Tuning an antibody against a Bacteroidota protein

The target is a pyridoxamine 5'-phosphate oxidase N-terminal domain-containing protein from Bacteroidota: MDNKFLFDYIHQHRIAVLSTVNKENKPQSALIGIAISNKLEIIFDTVKYTRKYANLNLHAEVSLVIGWNDETTVQYEGKVRELGTSKEDDEYRQIYYEVYPDGRNRAANWPGLVHFVIEPTWIRYSNFNEPVKIDEVNF

The starting binder is an antibody Fv, with heavy and light variable domains: VH: EVQLVESGGGLVQPGGSLRLSCSASGFTFGDDSNHWVRQVPGKGLVWISFTAGDGGIPAYADSVRGRFIISRDNAKNTLYLEMNNLRGEDTAVYYCARFAGDDEDWGQGTLVTVSS VL: DIQLTQSPDSLAVSLGERATINCKSSQSLYFFFDQFNLLNWYQQRPGQPPRLLIHWVRERASGVPDRFSGSGFGTDFTLTITSLQAEDVAIYYCQQFLSVTMTFGQGTKLEIK

Folding the sequences together gives this model.
């Protein structure tokens, strides 16, 4: 399994289940719209007033599930950071806007709209069709 | 202190043009959205247009699309509204507003009167 | 365009009492990913520009007293003012920001009875 395959799989799905941990160490999950970089970094937007935002400021470690059709799935673990104003961070925003063009209008007009990037630490692709195939990448 | 000051309002004949300016101080335009909102005296608020500095495309209310052009000059820290082919219904106080995530700032407004 | 209709158009309420202002949207203001409704409330006192009062239906803006509260979901939203004060005399507007083309309600004038 190579990075091209993972990129194509994740890029095709565009939506993930994000799992975060609150201040009481309890898990909470939410759907997010995602974009992915050539380095398998994930970009998403959210607003400061969500539970996921509060959790991410306490615990940067996250897990995601991406894809659930055709007996296939990706499990993705990584570390999150909030995007700032640097040129590098603007490039991450452009990757996100290519997948979600309305995200430009959200960034301009929604109070408290922020972007995060996730650096992967571990990714697993599972195909449960016979014969079962499970492939992992460590970072 | 953040301040927004509108200027360029006045009396104009139907079919005429005006250019409104909004000078900003106490902050620099960046990724913030900058808006024009108008209010006919004694009536409600009507959103007109916005622009942002991140390469986003300006948006316009249907009533002004094709006649008004929003722009900004970051070097001068100034927002503009070019108003063309003015009609009586464009008579209003025009507010400049800045939406900066958790904060909003509004100017005092400038009056545009379209009358023969 | 998403139309917002406020009720009543005006109301008069005694000092210290409760005022309730309703806003109805022509379509749902619910955003799927963040599970929020994209509605703000503005206050405009006589002779002043508008002021953001509440964002995201129920989140008070900085410096807004807790006697102001908002509620609602989908197409139906409410602004509530408890313990009404003389300084609360104003016109109140709801505003949606789900669409790129933002819209305001027609406004509700609040007076002291």
């Amino acid at each position: 399994m190579d990075n091209k395959f993972l990129f194509d799989y994740i890029h095709q799905h565009r939506i993930a289940v994000l799992s975060t941990v609150n201040k009481e160490n309890k898990p909470q999950s939410a759907l997010i719209g995602i974009a992915i970089s050539n380095k398998l970094e994930i970009i998403f937007d959210t607003v400061k007033y969500t539970r996921k935002y509060a959790n991410l400021n306490l615990h940067a470690e996250v897990s995601l599930v991406i894809g659930w059709n055709d007996e296939t799935t990706v499990q993705y673990e990584g570390k999150v950071r909030e995007l700032g104003t640097s040129k590098e961070d603007d490039e991450y925003r452009q990757i996100y806007y290519e997948v979600y063009p309305d995200g430009r209008n959200r960034a301009a007009n929604w109070p408290g709209l922020v972007h995060f990037v996730i650096e992967p630490t571990w990714i697993r692709y599972s195909n449960f069709n016979e014969p079962v195939k499970i492939d992992e990448v460590n970072f | 202190e953040v301040q927004l000051v509108e200027s360029g309002g006045g009396l104009v004949q139907p079919g005429g043009s005006l250019r409104l300016s909004c000078s900003a101080s106490g902050f620099t335009f960046g990724d913030d959205s900058n808006h024009w909102v108008r209010q006919v005296p004694g009536k409600g608020l009507v959103w007109i247009s916005f622009t942002a500095g991140d390469g986003g495309i300006p948006a316009y209310a249907d009533s002004v699309r094709g006649r008004f052009i929003i722009s900004r000059d970051n070097a001068k820290n100034t927002l503009y509204l070019e108003m063309n082919n003015l009609r009586g219904e464009d008579t209003a106080v025009y507010y400049c507003a800045r939406f900066a995530g958790d904060d909003e700032d509004w100017g005092q407004g400038t009056l545009v009167t379209v009358s023969s | 365009d998403i139309q917002l209709t406020q009720s009543p158009d005006s109301l008069a309420v005694s000092l210290g009492e409760r005022a309730t202002i309703n806003c109805k949207s022509s379509q749902s203001l619910y955003f799927f990913f963040d599970q929020f409704n994209l509605l703000n409330w503005y206050q405009q006192r006589p002779g002043q520009p508008p002021r953001l009062l509440i964002h995201w239906v129920r989140e008070r803006a900085s410096g807004v007293p807790d006697r102001f509260s908002g509620s609602g979901f989908g197409t139906d939203f409410t602004l509530t003012i408890t313990s009404l004060q003389a300084e609360d005399v104003a016109i109140y507007y709801c505003q949606q920001f789900l669409s790129v083309t933002m819209t305001f309600g027609q406004g509700t004038k609040l007076e002291i009875k």

At the site, target Trp110 and Pro111 meet several light chain loops. Target Arg104, Asn105, Ala108 and Asn109 form a mostly polar helical stretch, while Ile15, Leu31, Ile32 and Gly33 offer a nonpolar patch on the strands. Another target segment, from Asp45 to Lys52, mixes charged groups with Val47 and the ring of Tyr49.

All structures and binding outcomes here are computed, reflecting a model's judgement of the interface rather than any measurement. Numbering is sequential along each chain. Each step mutates the reference, meaning the best design so far.

Problem: What happens when heavy Asp102, in CDR-H3, changes to Glu?

Solution: The modelled interaction stays about the same, and the starting design remains the reference. Both acids hydrogen bond to target Tyr49. The longer Glu also packs against target Tyr49 and Gly112 and forms a salt bridge with Lys48. Other contacts come and go, including a lost backbone hydrogen bond from light Phe97 to target Trp110, so gains and losses may cancel.

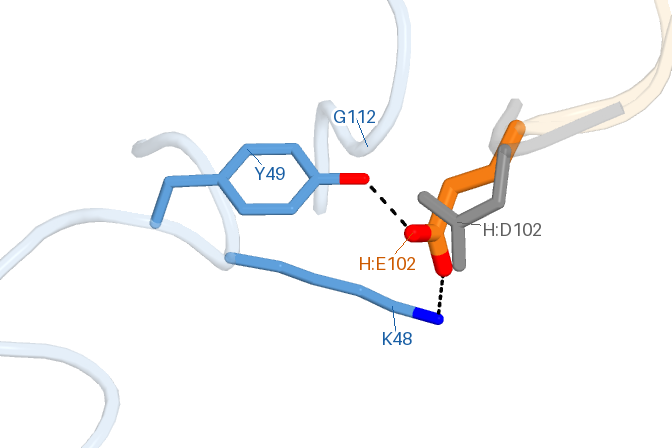
Heavy Asp102 to Glu, with the old side chain in gray, the new one in orange, and target Lys48, Tyr49 and Gly112 in blue. The close-ups each come from a single predicted structure, whose polar contacts are dashed; a bond that most other predictions lack is treated as absent in the text.

Problem: How does CDR-L1 respond to light Phe31 to Met, Phe33 to Ser and Leu38 to Phe together?

Solution: The combination is expected to reduce affinity sharply and is dropped. In the reference, light Phe31 lies against target Arg106 and Trp110, light Phe33 covers the nonpolar strand patch, and light Leu38 touches target Trp110. The variant cannot be placed reliably, so its contacts are unknown. Losing aromatic surface is a plausible cause, but no single mutation can be blamed.

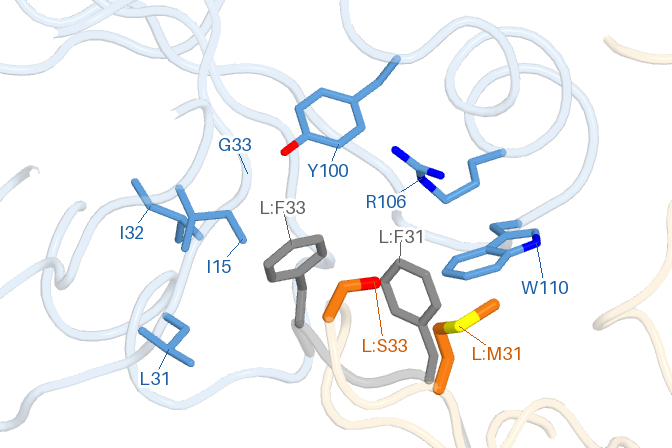
Light Phe33 to Ser and Phe31 to Met, overlaid on the earlier design's pose, with target residues including Ile15, Leu31, Arg106 and Trp110.

Problem: What does heavy Phe50 to Ile do in CDR-H2?

Solution: The modelled interaction gets weaker, so Phe stays. Its ring rests on target Ala108 and Asn109. A smaller, branched side chain may fit that helix less well, although the variant's position is too uncertain to confirm this.

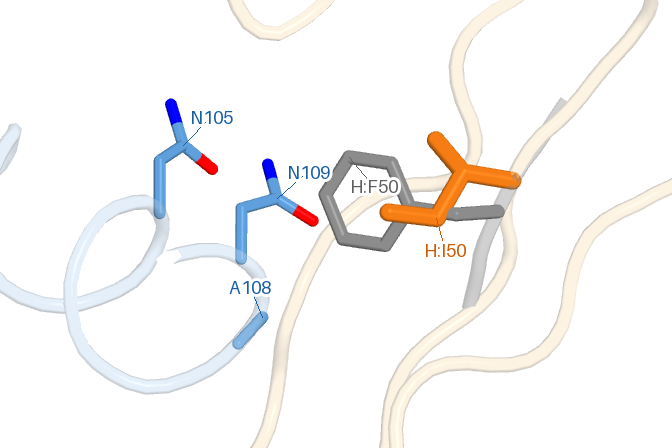
Heavy Phe50 to Ile beside target Asn105, Ala108 and Asn109.

Problem: What follows from light Glu59 to Ile in CDR-L2?

Solution: This mutation is expected to enhance affinity, and it enters the reference. Glu has no steady partner on the target, whereas Ile packs against target Tyr49. Light His55 also gains a hydrogen bond to that tyrosine and touches target Pro111, though light Phe31 loses touch with target Arg106. Giving the tyrosine ring a nonpolar neighbour may account for the benefit.

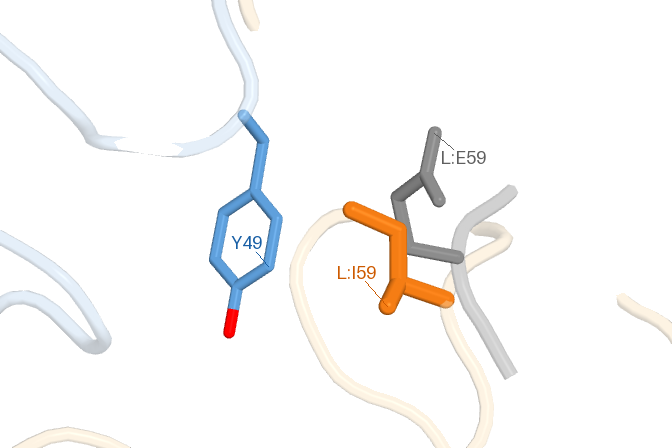
Light Glu59 to Ile next to target Tyr49.

Problem: How does light Val100 to Asp fare in CDR-L3?

Solution: Predicted affinity is essentially unchanged, and Val is retained. Asp preserves the packing against target Asn105 and adds a hydrogen bond to it. That bond may only repay the cost of drawing a charged group away from water. Heavy Asp54 also comes near target Asp90, a possible repulsion.

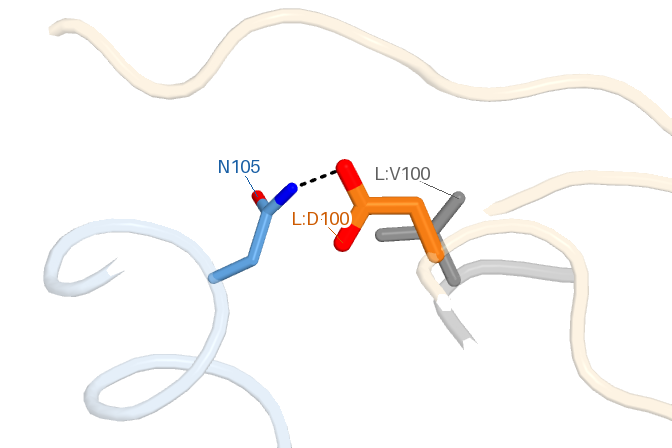
Light Val100 to Asp with target Asn105.

Problem: What is the effect of light Trp56 to Phe in CDR-L2?

Solution: The modelled interaction holds about level, so the reference keeps Trp. Phe still contacts target Tyr49, Trp110 and Pro111, but gives up Val47 and, lacking the indole NH, the hydrogen bond to the Pro111 backbone. The shared aromatic packing seems to matter more than that bond.

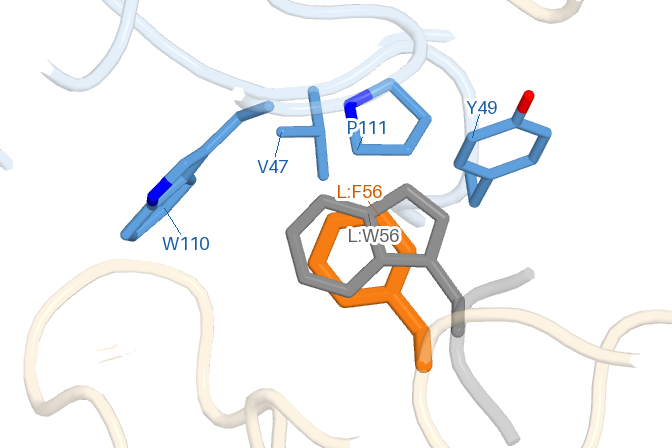
Light Trp56 to Phe among target Val47, Tyr49, Trp110 and Pro111.

Problem: What happens with light Phe97 to Ile in CDR-L3?

Solution: The modelled interaction gets stronger, and Ile is carried forward. Phe packs against target Trp110 and Pro111. Ile keeps only the Trp110 packing, but its backbone hydrogen bonds to that residue, restoring a link seen in the starting design. Light Phe31 also regains target Arg106. Since the bond comes from the main chain, the smaller side chain may help by letting the loop settle.

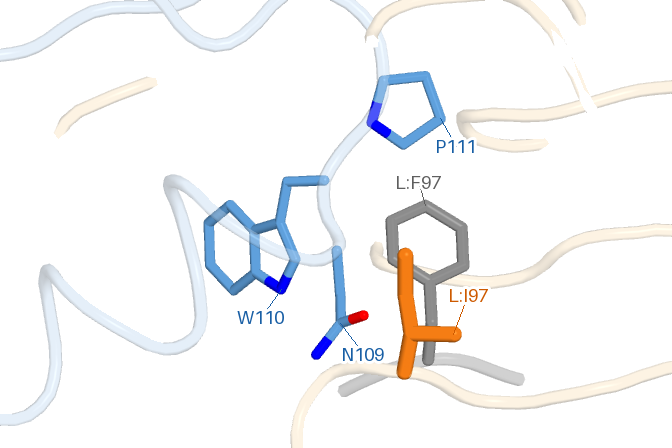
Light Phe97 to Ile near target Asn109, Trp110 and Pro111.

Problem: What about the neighbouring position, light Leu98 to Phe?

Solution: Little change in affinity is expected, and Leu remains. Leu sits against target Trp110, while Phe only grazes Trp110 and Asn105. The larger ring apparently finds no extra surface to use.

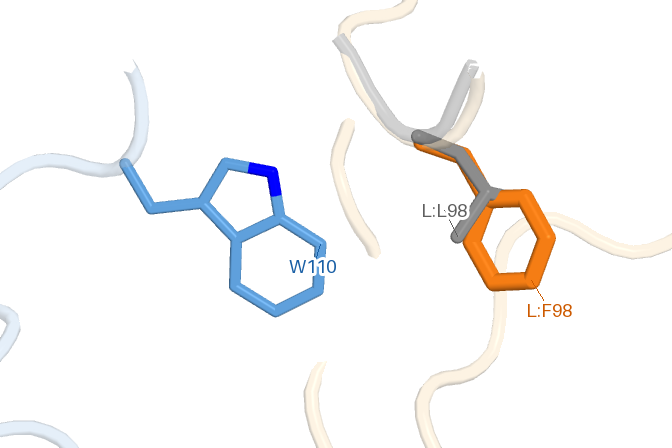
Light Leu98 to Phe beside target Trp110.

Problem: How does the design respond to light Leu38 to Asn in CDR-L1?

Solution: Computed binding is about the same, leaving the reference as it is. Leu packs against target Trp110, which the polar Asn scarcely reaches. Meanwhile light Asp34 gains a hydrogen bond to the backbone of target Val47, and light Ile97 meets target Asn109, perhaps making up the loss.

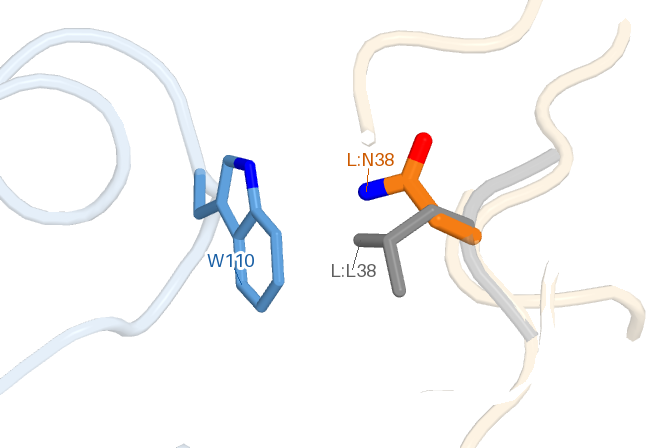
Light Leu38 to Asn with target Trp110.

Problem: What does heavy Phe99 to Ile do in CDR-H3?

Solution: It leaves the modelled interaction much as it was and is not adopted. Phe only brushes target Asn109, and Ile is similarly marginal against Ala108 and Asn109. Neither appears to contribute much directly.

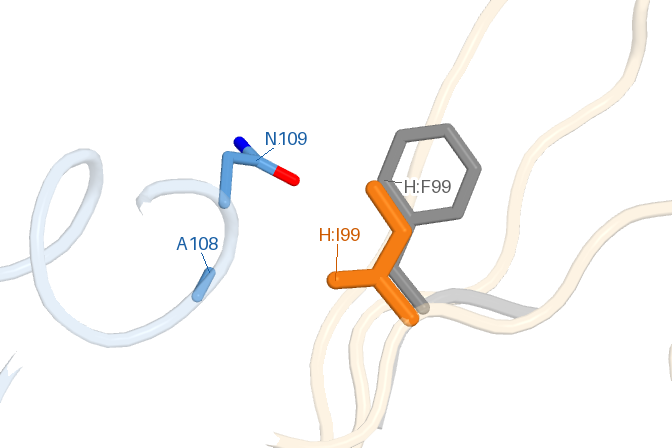
Heavy Phe99 to Ile near target Ala108 and Asn109.

Problem: What comes of combining heavy Phe50 to Ile with light Phe32 to Tyr and light Asp34 to Phe, both in CDR-L1?

Solution: Together they are expected to reduce affinity, and none is kept. Light Asp34 forms a salt bridge with target Lys52 and a hydrogen bond with Thr46, despite lying near the like charge of Asp45. Phe trades these polar links for broad packing that extends to target Trp110 and Leu113. Light Tyr32 largely loses the contact Phe had with target Leu31, and heavy position 50 only skims the helix with either residue. The lost polar links could explain the result, but the mutations are not separated here, and heavy Phe50 to Ile is already unfavorable alone in an earlier step.

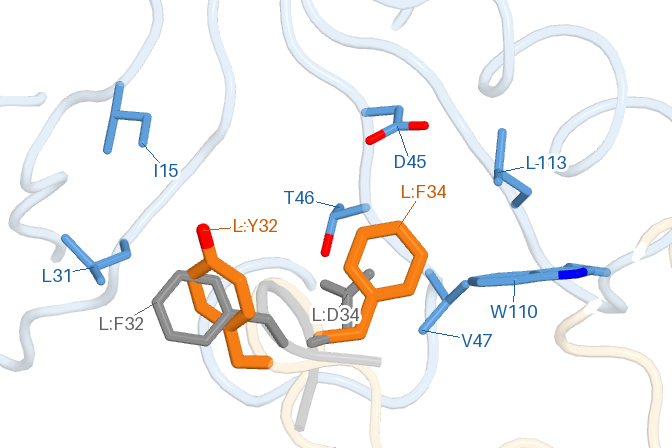
Light Asp34 to Phe and Phe32 to Tyr, with target residues including Leu31, Asp45, Thr46, Val47 and Trp110.

Problem: How do heavy Ser33 to Ala in CDR-H1, heavy Ile57 to Tyr in CDR-H2 and light Val100 to Glu in CDR-L3 fare together?

Solution: The modelled interaction gets stronger, and all three join the reference. Heavy Ala33 still touches target Ala108 but lacks the hydrogen bond from Ser to target Asn109. Heavy Tyr57 reaches target Arg104, where Ile had no stable contact, and light Glu100 packs against target Asn105 as Val did. The backbones of light Ile97 and Leu98 gain hydrogen bonds to that asparagine, while salt bridges to target Arg104 and Lys48 disappear. A better fit along the helix is a reasonable reading, with the credit belonging to the set.

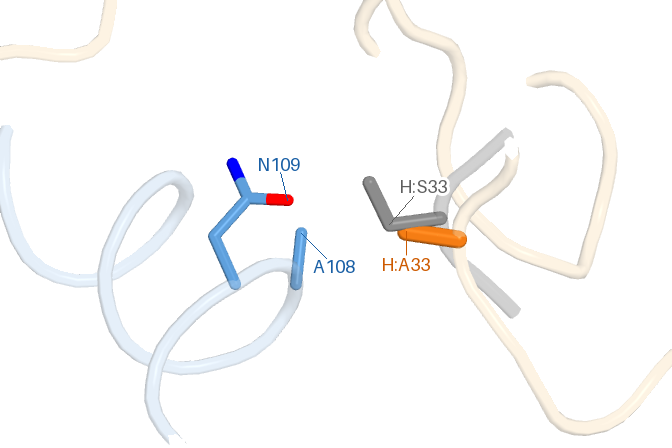
Heavy Ser33 to Ala beside target Ala108 and Asn109.

Problem: What is the effect of heavy Asp102 to Trp in CDR-H3?

Solution: Trp is expected to enhance affinity and is carried forward. Like Asp, it hydrogen bonds to target Tyr49, and it adds packing against both Tyr49 and Pro111. Glu also packs on the tyrosine in the first step without a net gain, so the advantage may lie in a broad, uncharged ring that reaches the proline too.

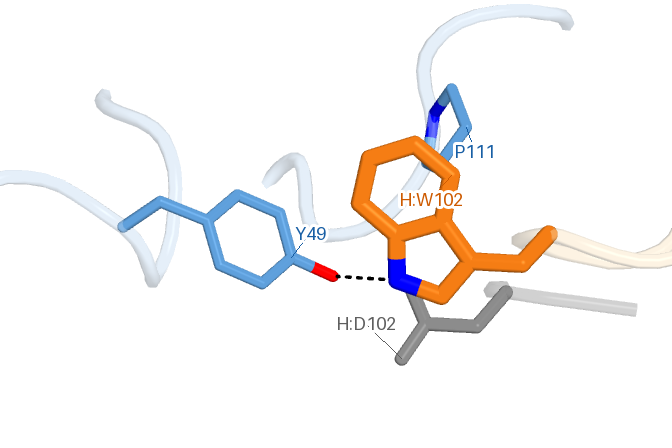
Heavy Asp102 to Trp with target Tyr49 and Pro111.

Problem: What follows from light Phe33 to Thr in CDR-L1?

Solution: The modelled interaction gets weaker, so the reference keeps Phe. Thr retains contact with target Leu31 and Ile32 and the backbone hydrogen bond to target Lys52, but no longer reaches Ile15 or Gly33. It is probably too small to cover the patch, which is consistent with the earlier combination containing Ser here.

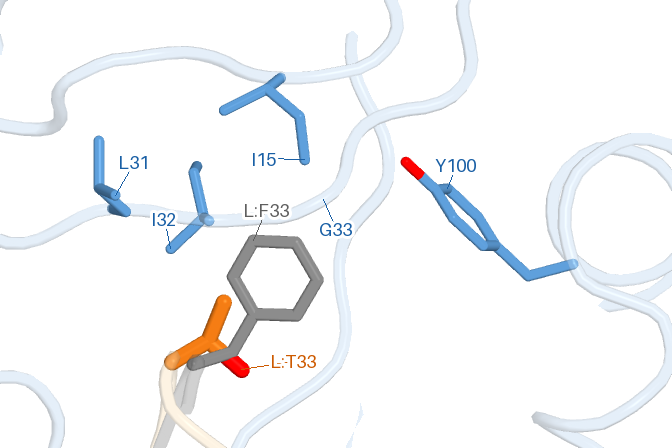
Light Phe33 to Thr with target Ile15, Leu31, Ile32, Gly33 and Tyr100.

The best design carries heavy Ser33 to Ala, Ile57 to Tyr and Asp102 to Trp, along with light Glu59 to Ile, Phe97 to Ile and Val100 to Glu. Its modelled interaction is far stronger than that of the starting design, and its interface is predicted with confidence.

Its sequence is: VH: EVQLVESGGGLVQPGGSLRLSCSASGFTFGDDANHWVRQVPGKGLVWISFTAGDGGYPAYADSVRGRFIISRDNAKNTLYLEMNNLRGEDTAVYYCARFAGWDEDWGQGTLVTVSS VL: DIQLTQSPDSLAVSLGERATINCKSSQSLYFFFDQFNLLNWYQQRPGQPPRLLIHWVRIRASGVPDRFSGSGFGTDFTLTITSLQAEDVAIYYCQQILSETMTFGQGTKLEIK

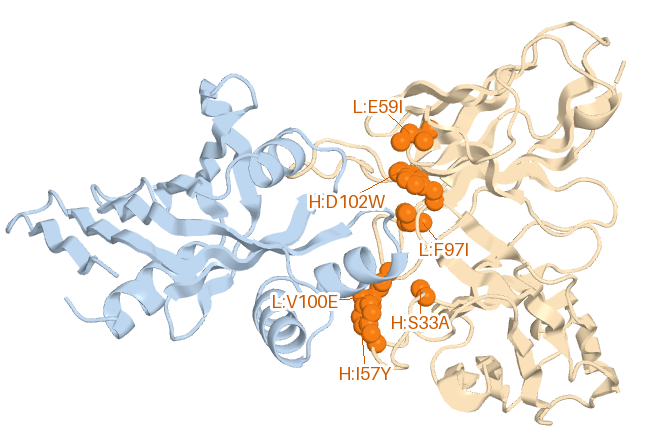
The whole final complex, with the target in pale blue, the binder in pale orange, and side chains that differ from the start as orange spheres.

For this target, the predictions favor aromatic cover on the nonpolar surfaces: light Phe33 on the strand patch, and heavy Trp102 with a Trp or Phe at light 56 against target Tyr49 and Pro111. They also prefer Ile to Glu at light 59, although its tyrosine contact does not persist in the final model. Around target Trp110, the favored design places light Phe31, Leu38 and Leu98, plus a compact light Ile97 whose backbone makes hydrogen bonds.

Along the target helix, the predictions favor heavy Ala33, heavy Tyr57 and light Glu100 as a group, with heavy His35 hydrogen bonding to target Asn109. They argue against a small polar residue at light 33 and against Ile at heavy 50. More tentatively, they support keeping light Asp34 as a partner for target Thr46 and Lys52. An added salt bridge or side-chain hydrogen bond, as with Glu at heavy 102 or Asp at light 100, is not by itself enough to raise predicted affinity.